Nanobody design against a Rhodobacterales metal-binding protein

The starting design is a 122-residue nanobody (VHH) that sits with all three CDR loops against a mostly helical face of a metal-binding protein from Rhodobacterales. The structures and binding effects described here are a model's predictions, presumably sensible but never measured.

Target sequence: MTKTIDHCILICATCKGTGDANRMRAALAARVSKRFALRAVECMAGCDRPISVGLQGPGKTQYLFGEIETEADIEAISVFAQQYLTNETGWSKASDRPKELRNKTLARLPAPRSEGKL

Starting nanobody: EVQLVESGGGVVQPGGSLRLSCAASGFTSSIGYGYWYRQAAGIERELIASIFRGDDTVYADSVKGRFTISRDNSENTMYLQMNSLRAEDTGLYYCVKRYFYSPYSGDYLDVWGQGTLVTVSS

Predicted structure:
């Protein structure tokens, strides 16, 4: 069975503490593809709107969401993660994302450019 | 103990439609996700449709726009409507439900159906 971990979900452990981050990490780990590594990380500059959750994938647009707290928010991240996994570029319009995330997008960054060689 | 039974598979011409059903029996829970997988001969199973606790659905690119996952909570049945079928859609179709212990729990149980065969041929 192939277990390729090539995506990442980042969960801020700074503003609400590591306990809350670890609980969210466990809940999301059960809900998203095993292709995602889930990491509790230090501040991503979203501390005004905790808990912030980032998504990254190879060659894909990167997202940071804030105010991820409730069952509905965890569900929304789980839905978005599945959309993100199946989307080659990772980019989607806000209306295609779960409604709970529409007003919680803190950042959307273009895919990192490789230097053409790596 | 929860069991899932798929039905609705069969032989259909290209361009045709089929509706698959996945009936759950035994104890059921509203805390779970539904999935459809398919498997063509010699290939690993492919996740093609997901339905989350709300109305949100996600599809593989290969079926997007042609297939629709849905469910009827009153009958505890999940469906896959397959339109505009193509030869490459031929395979065994499995329904899967993932049940969570609680809304915030990392613990879960996957239940798989036995599979129903779909053959798209002229």
């Amino acid at each position: 069975m192939t277990k390729t971990i090539d995506h990442c979900i980042l969960i801020c452990a700074t503003c609400k503490g590591t306990g809350d981050a670890n609980r969210m990490r466990a809940a999301l780990a059960a809900r998203v593809s095993k292709r995602f590594a889930l990491r509790a990380v230090e501040c991503m500059a979203g501390c005004d709107r905790p808990i912030s959750v980032g998504l990254q994938g190879p060659g894909k647009t990167q997202y940071l969401f804030g105010e991820i707290e409730t069952e509905a928010d965890i569900e929304a991240i789980s839905v978005f993660a599945q959309q993100y996994l199946t989307n080659e570029t990772g980019w989607s319009k806000a209306s295609d994302r779960p409604k709970e995330l529409r007003n919680k997008t803190l950042a959307r960054l273009p895919a990192p450019r490789s230097e053409g060689k790596l | 103990e929860v069991q899932l039974v798929e039905s609705g598979g069969g032989v259909v011409q290209p361009g045709g439609s089929l509706r698959l059903s996945c009936a759950a029996s035994g104890f059921t829970s509203s805390i779970g996700y539904g999935y459809w997988y398919r498997q063509a001969a010699g290939i690993e199973r492919e996740l093609i449709a997901s339905i989350f606790r709300g109305d949100d659905t996600v599809y593989a690119d290969s079926v997007k726009g042609r297939f629709t996952i849905s469910r009827d909570n009153s009958e505890n049945t999940m469906y896959l409507q397959m339109n505009s079928l193509r030869a490459e859609d031929t395979g065994l179709y499995y329904c899967v439900k993932r049940y969570f212990y609680s809304p915030y729990s990392g613990d879960y149980l996957d239940v798989w159906g036995q599979g129903t065969l779909v053959t798209v041929s002229s």

Residues are numbered sequentially along each chain, not by an antibody scheme. In CDR1, Y33 lies against target R31 and E75 and hydrogen bonds to the latter. CDR2 follows one target helix: binder R53 pairs with E71, F52 covers S78, V79 and Q82, and V58 meets Q82 and Q83. CDR3 gathers around target A30 and R31, with F100 touching both and the backbone of S102, P103 and S105 hydrogen bonding to the arginine.

Round 1. V58D/F100T gives a far lower predicted affinity than the starting design, which remains the parent sequence. V58 rests on target Q82 and Q83, and F100 on target A30 and R31. The variant has no reliable placement. Both swaps trade nonpolar surface for polar groups, a plausible cost that cannot be divided between them.

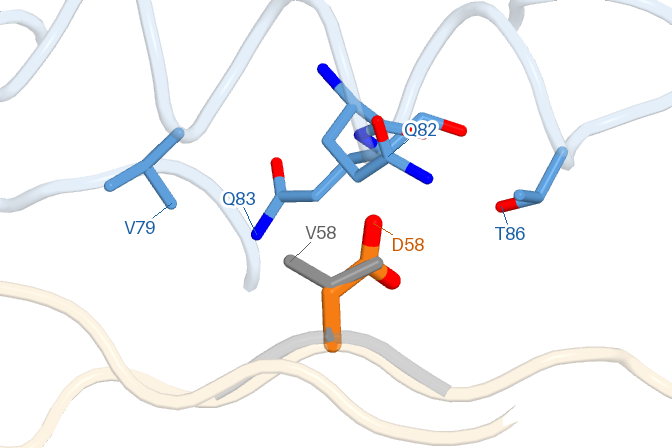
V58D laid onto the earlier pose, with the old side chain gray, the new one orange and target V79, Q82, Q83 and T86 blue. Only one of the repeated predictions is pictured each time, with dashes for its possible hydrogen bonds; the text counts only contacts that most of the models share.

Round 2. With V58A alone, predicted affinity is much lower. Alanine lacks the two methyl groups with which valine reaches target Q82 and Q83, and the model no longer settles on a pose. This small CDR2 contact appears to be an important support.

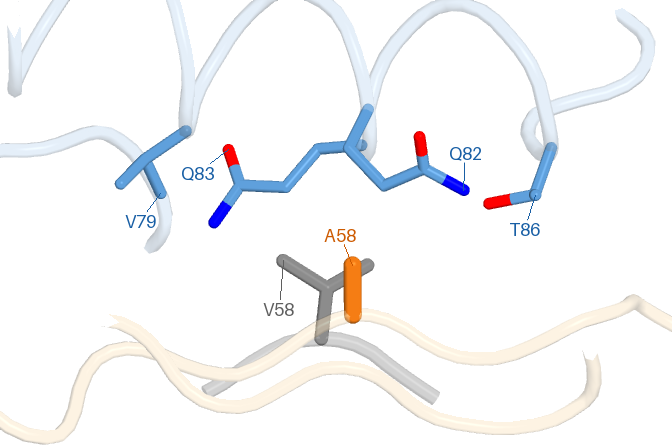
V58A beside target V79, Q82, Q83 and T86.

Round 3. V58H/G106V lowers predicted affinity sharply and leaves the docking uncertain. Histidine puts a larger, polar ring where valine meets the two target glutamines. G106 only grazes target A26, A27 and A30, so a branched side chain there might crowd the helix or strain CDR3. Either swap could be responsible.

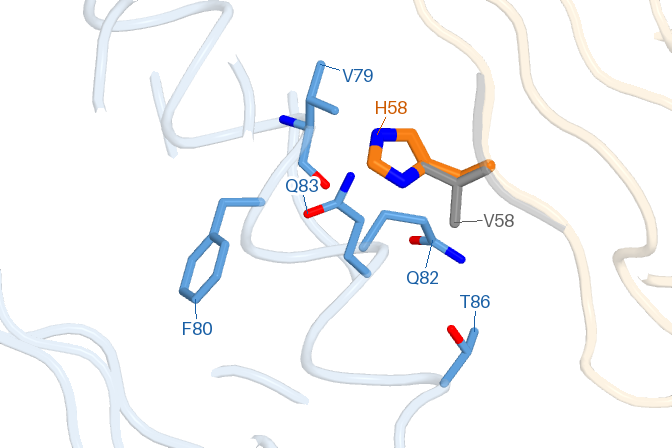
V58H on the earlier pose, near target V79, F80, Q82, Q83 and T86.

Round 4. For S50Y/F52L, predicted affinity is far lower, with no dependable pose. Tyrosine adds bulk where S50 just brushes target Q82, while leucine removes the flat ring spread over target S78, V79 and Q82. Crowding and lost packing are both possible causes.

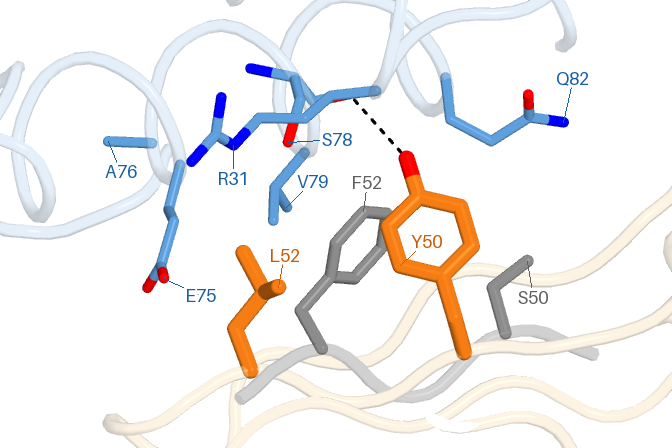
S50Y and F52L with target residues including E75, S78, V79 and Q82.

Round 5. Y33I/S105W brings a large drop in predicted affinity. Isoleucine cannot reproduce the hydrogen bond from Y33 to target E75. S105 binds target R31 through its backbone, which tryptophan retains, but the bulky ring may displace the loop. The variant's placement is too uncertain to tell.

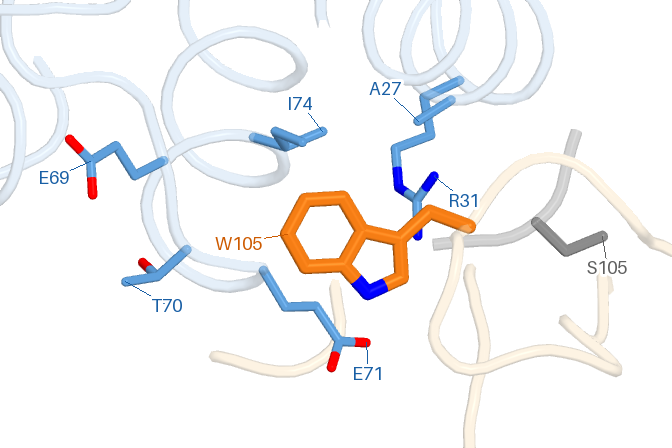
S105W among target A27, R31, E69, T70, E71 and I74.

Round 6. Under G54D/P103G, predicted affinity is much lower, and no convincing complex forms in the model. G54 sits at the edge of target E75, where aspartate could be repelled. P103 touches target E71 and offers its backbone to target R31, and glycine may loosen that turn.

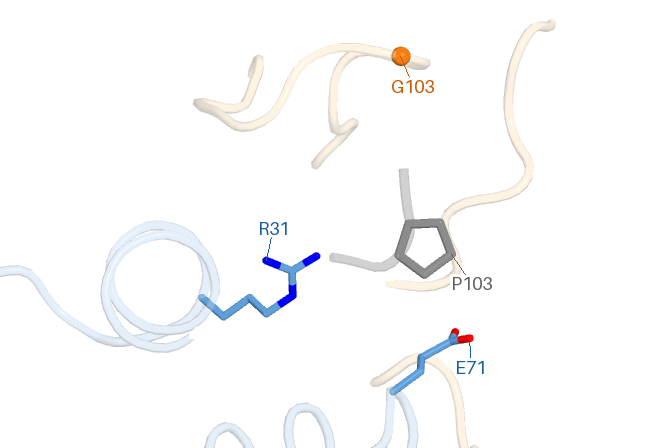
P103G on the earlier pose, with target R31 and E71.

Round 7. I31K/Y101K raises predicted affinity, and this variant becomes the parent sequence. Neither binder position holds a lasting target contact before or after. Elsewhere, binder R53 gains a salt bridge with target E75. Extra positive charge may suit this glutamate-bearing surface, but direct contacts of the lysines do not explain the gain.

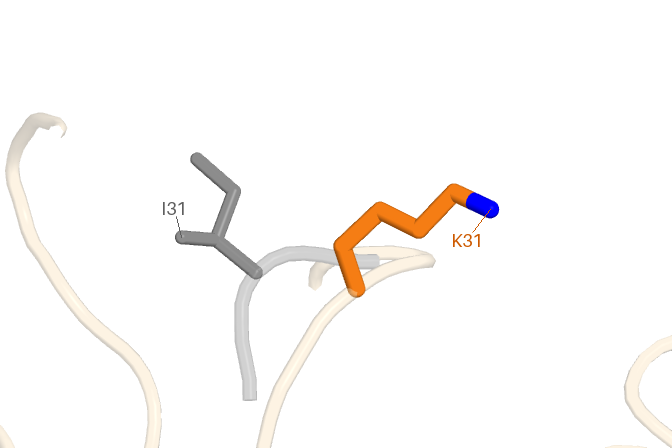
Binder I31K, with no target residue near enough to draw.

Round 8. With G32Y/Y104F, predicted affinity is higher again, and both swaps are kept. Binder position 32 makes no stable contact either way. In the parent sequence, Y104 lies on target R23 and I74, whereas F104 lies along target E69, T70, E71 and I74. Dropping the hydroxyl may let the ring settle more broadly, though an indirect effect of G32Y cannot be excluded. The gain comes despite binder D56 now approaching the like charge of target E75.

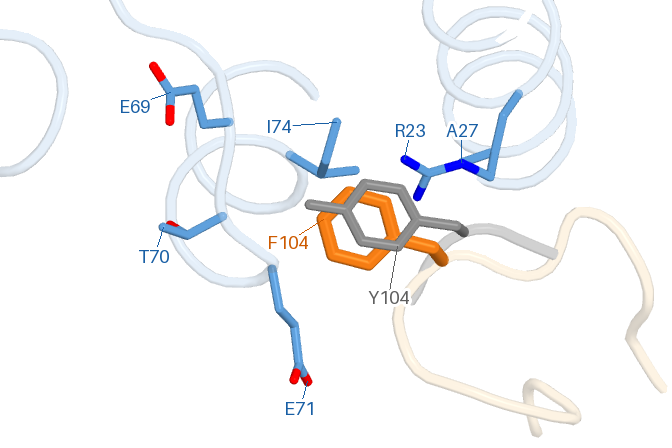
Y104F with target R23, A27, E69, T70, E71 and I74.

Round 9. R53S gives a higher predicted affinity and joins the parent sequence. Arginine has a salt bridge to target E71 and a backbone hydrogen bond to target E75. Serine gives up the bridge, keeps the backbone bond and adds a side-chain bond to the same E75. A short hydroxyl may be cheaper to hold in place than a long, flexible arginine.

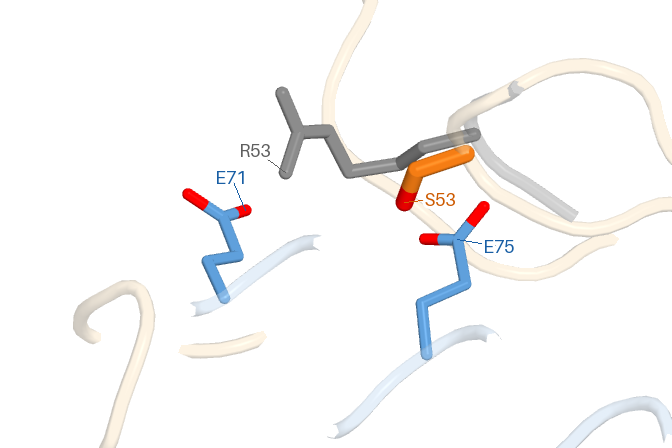
R53S beside target E71 and E75.

Round 10. S53I sends predicted affinity far lower. Both of serine's hydrogen bonds to target E75 disappear, isoleucine finds no steady partner, and the nanobody docks differently. A branched hydrocarbon, unable to bond as serine or arginine can, seems a poor neighbor for this carboxylate.

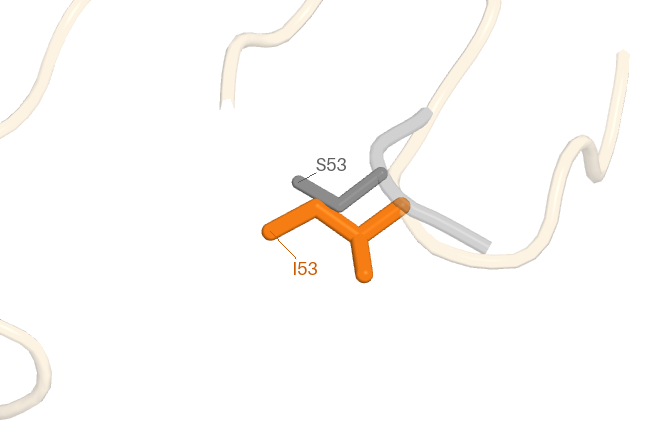
S53I with the old binder laid onto the new pose and no target residue in drawing range.

Round 11. Y33K/F52D has a much lower predicted affinity and no trustworthy pose. In the parent sequence, Y33 covers target R31 and E75, and F52 covers target E75, S78 and V79. Both rings give way to charges. Lysine could pair with the target glutamate but would also face the arginine, while aspartate would sit between an acid and a nonpolar valine.

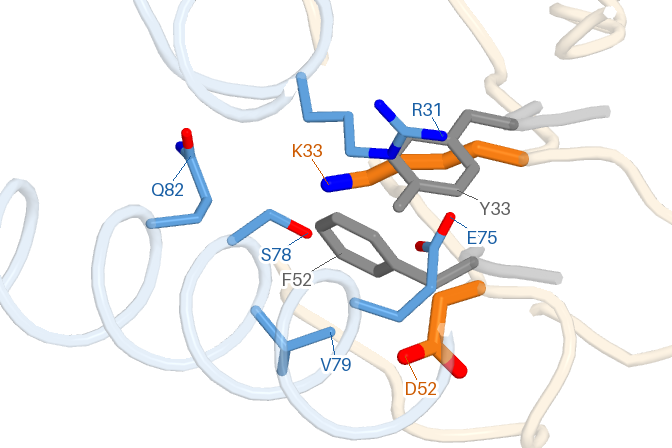
Y33K and F52D with target R31, E75, S78, V79 and Q82.

Round 12. After Y33Q/Y108L, predicted affinity falls steeply, and the model cannot place the binder with confidence. Glutamine can still hydrogen bond, but lacks the broad face that Y33 presents to target R31 and E75. Leucine replaces the ring resting on target A30. Aromatic shape may matter at either site.

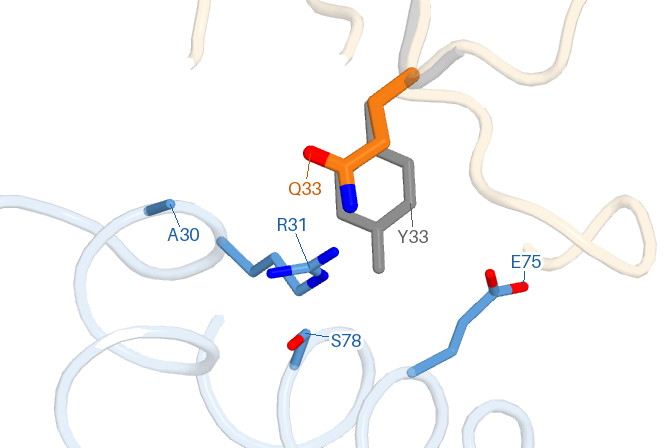
Y33Q on the earlier pose, near target A30, R31, E75 and S78.

Round 13. S53R/F100I comes out lower in predicted affinity. I100 still touches target A30 and R31. R53 forms salt bridges with target E71 and E75 but comes close to the positive target R31. Binder Y33 gains hydrogen bonds, while binder F52 and G54 lose their contacts with target E75. The decline agrees with the preference for serine in round 9, although isoleucine may contribute.

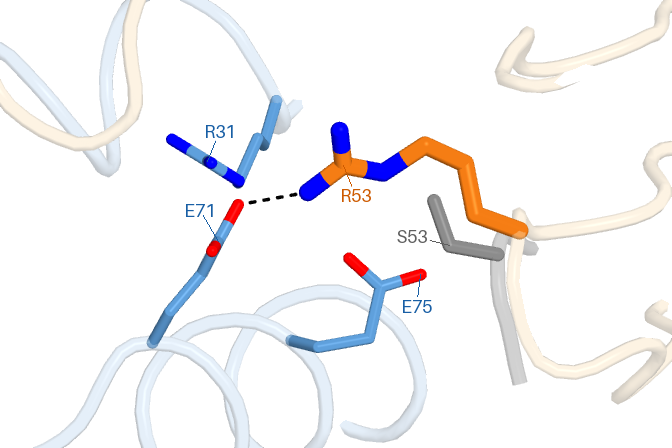
S53R with target R31, E71 and E75.

Round 14. F100V by itself makes predicted affinity far lower. Phenylalanine lies across target A30 and R31, whereas valine hardly reaches the arginine. A new hydrogen bond from binder Y33 to target R31 does not compensate. Since isoleucine keeps both contacts in the previous round, reach seems to matter here as well as nonpolar character.

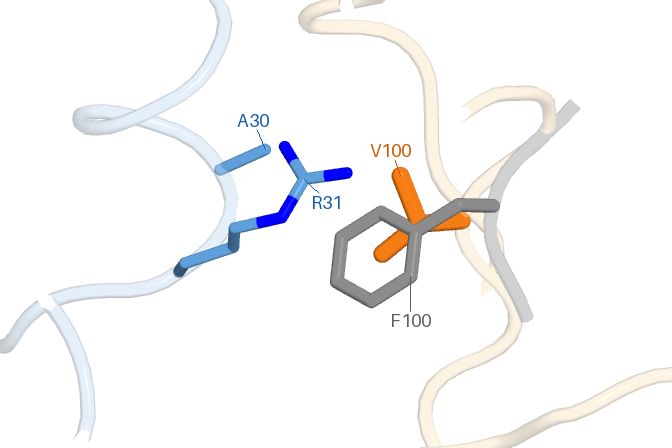
F100V next to target A30 and R31.

Round 15. S105N leaves predicted affinity essentially unchanged, and the parent sequence keeps serine. Asparagine makes the same backbone hydrogen bond to target R31, which probably explains the tolerance. Binder P103 loses its own backbone bond to that arginine without evident cost.

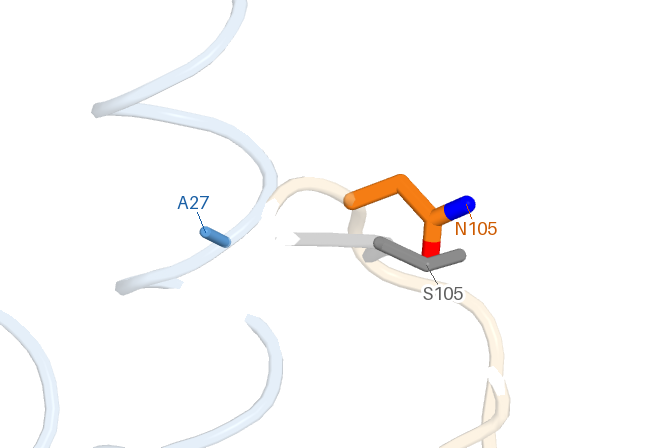
S105N near target A27.

Round 16. With Y33K/F52E, predicted affinity is far lower and the pose is unresolved. The swaps remove the rings covering target R31, E75, S78 and V79. Glutamate reaches further than the aspartate of round 11 without rescuing the pair, but both variants carry Y33K, so the acid's own effect is unknown.

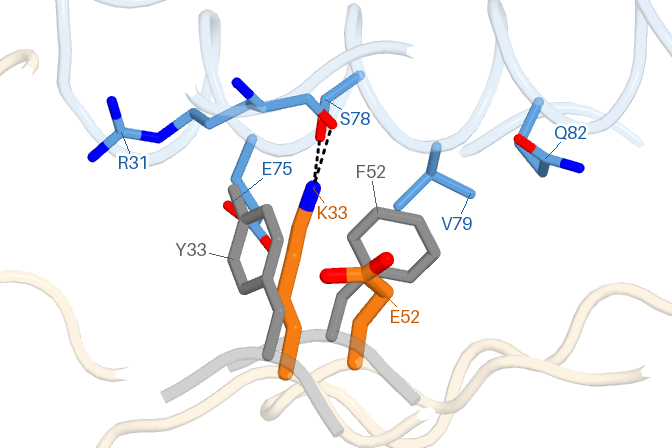
Y33K and F52E with target R31, E75, S78, V79 and Q82.

The best design is the parent sequence from round 9, carrying I31K/G32Y/R53S/Y101K/Y104F. Its predicted affinity is far higher than that of the starting design, and its interface is modelled with moderate confidence.

Final nanobody: EVQLVESGGGVVQPGGSLRLSCAASGFTSSKYYGYWYRQAAGIERELIASIFSGDDTVYADSVKGRFTISRDNSENTMYLQMNSLRAEDTGLYYCVKRYFKSPFSGDYLDVWGQGTLVTVSS

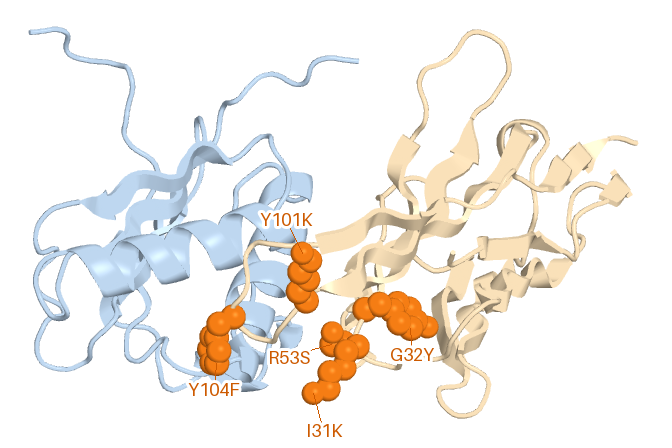
The final complex, with the target pale blue, the binder pale orange and side chains that differ from the start as orange spheres.

The predictions favor a binder that surrounds target R31 and E75 with packing and hydrogen bonds. Single swaps give the clearest guidance: a large nonpolar side chain such as F100 over target A30 and R31, valine at binder position 58 against target Q82 and Q83, and a small hydrogen bond donor such as S53 at target E75. Paired swaps suggest, less firmly, keeping binder Y33, F52 and Y108 aromatic, retaining P103, and placing F104 along target T70, E71 and I74. Binder position 105 bonds through its backbone and accepts serine or asparagine, and the lysines at binder positions 31 and 101 may help from outside the interface. The changes to avoid, by these predictions, are shortening binder V58 or F100, putting a branched hydrocarbon at position 53, and exchanging the rings at 33 and 52 for charges.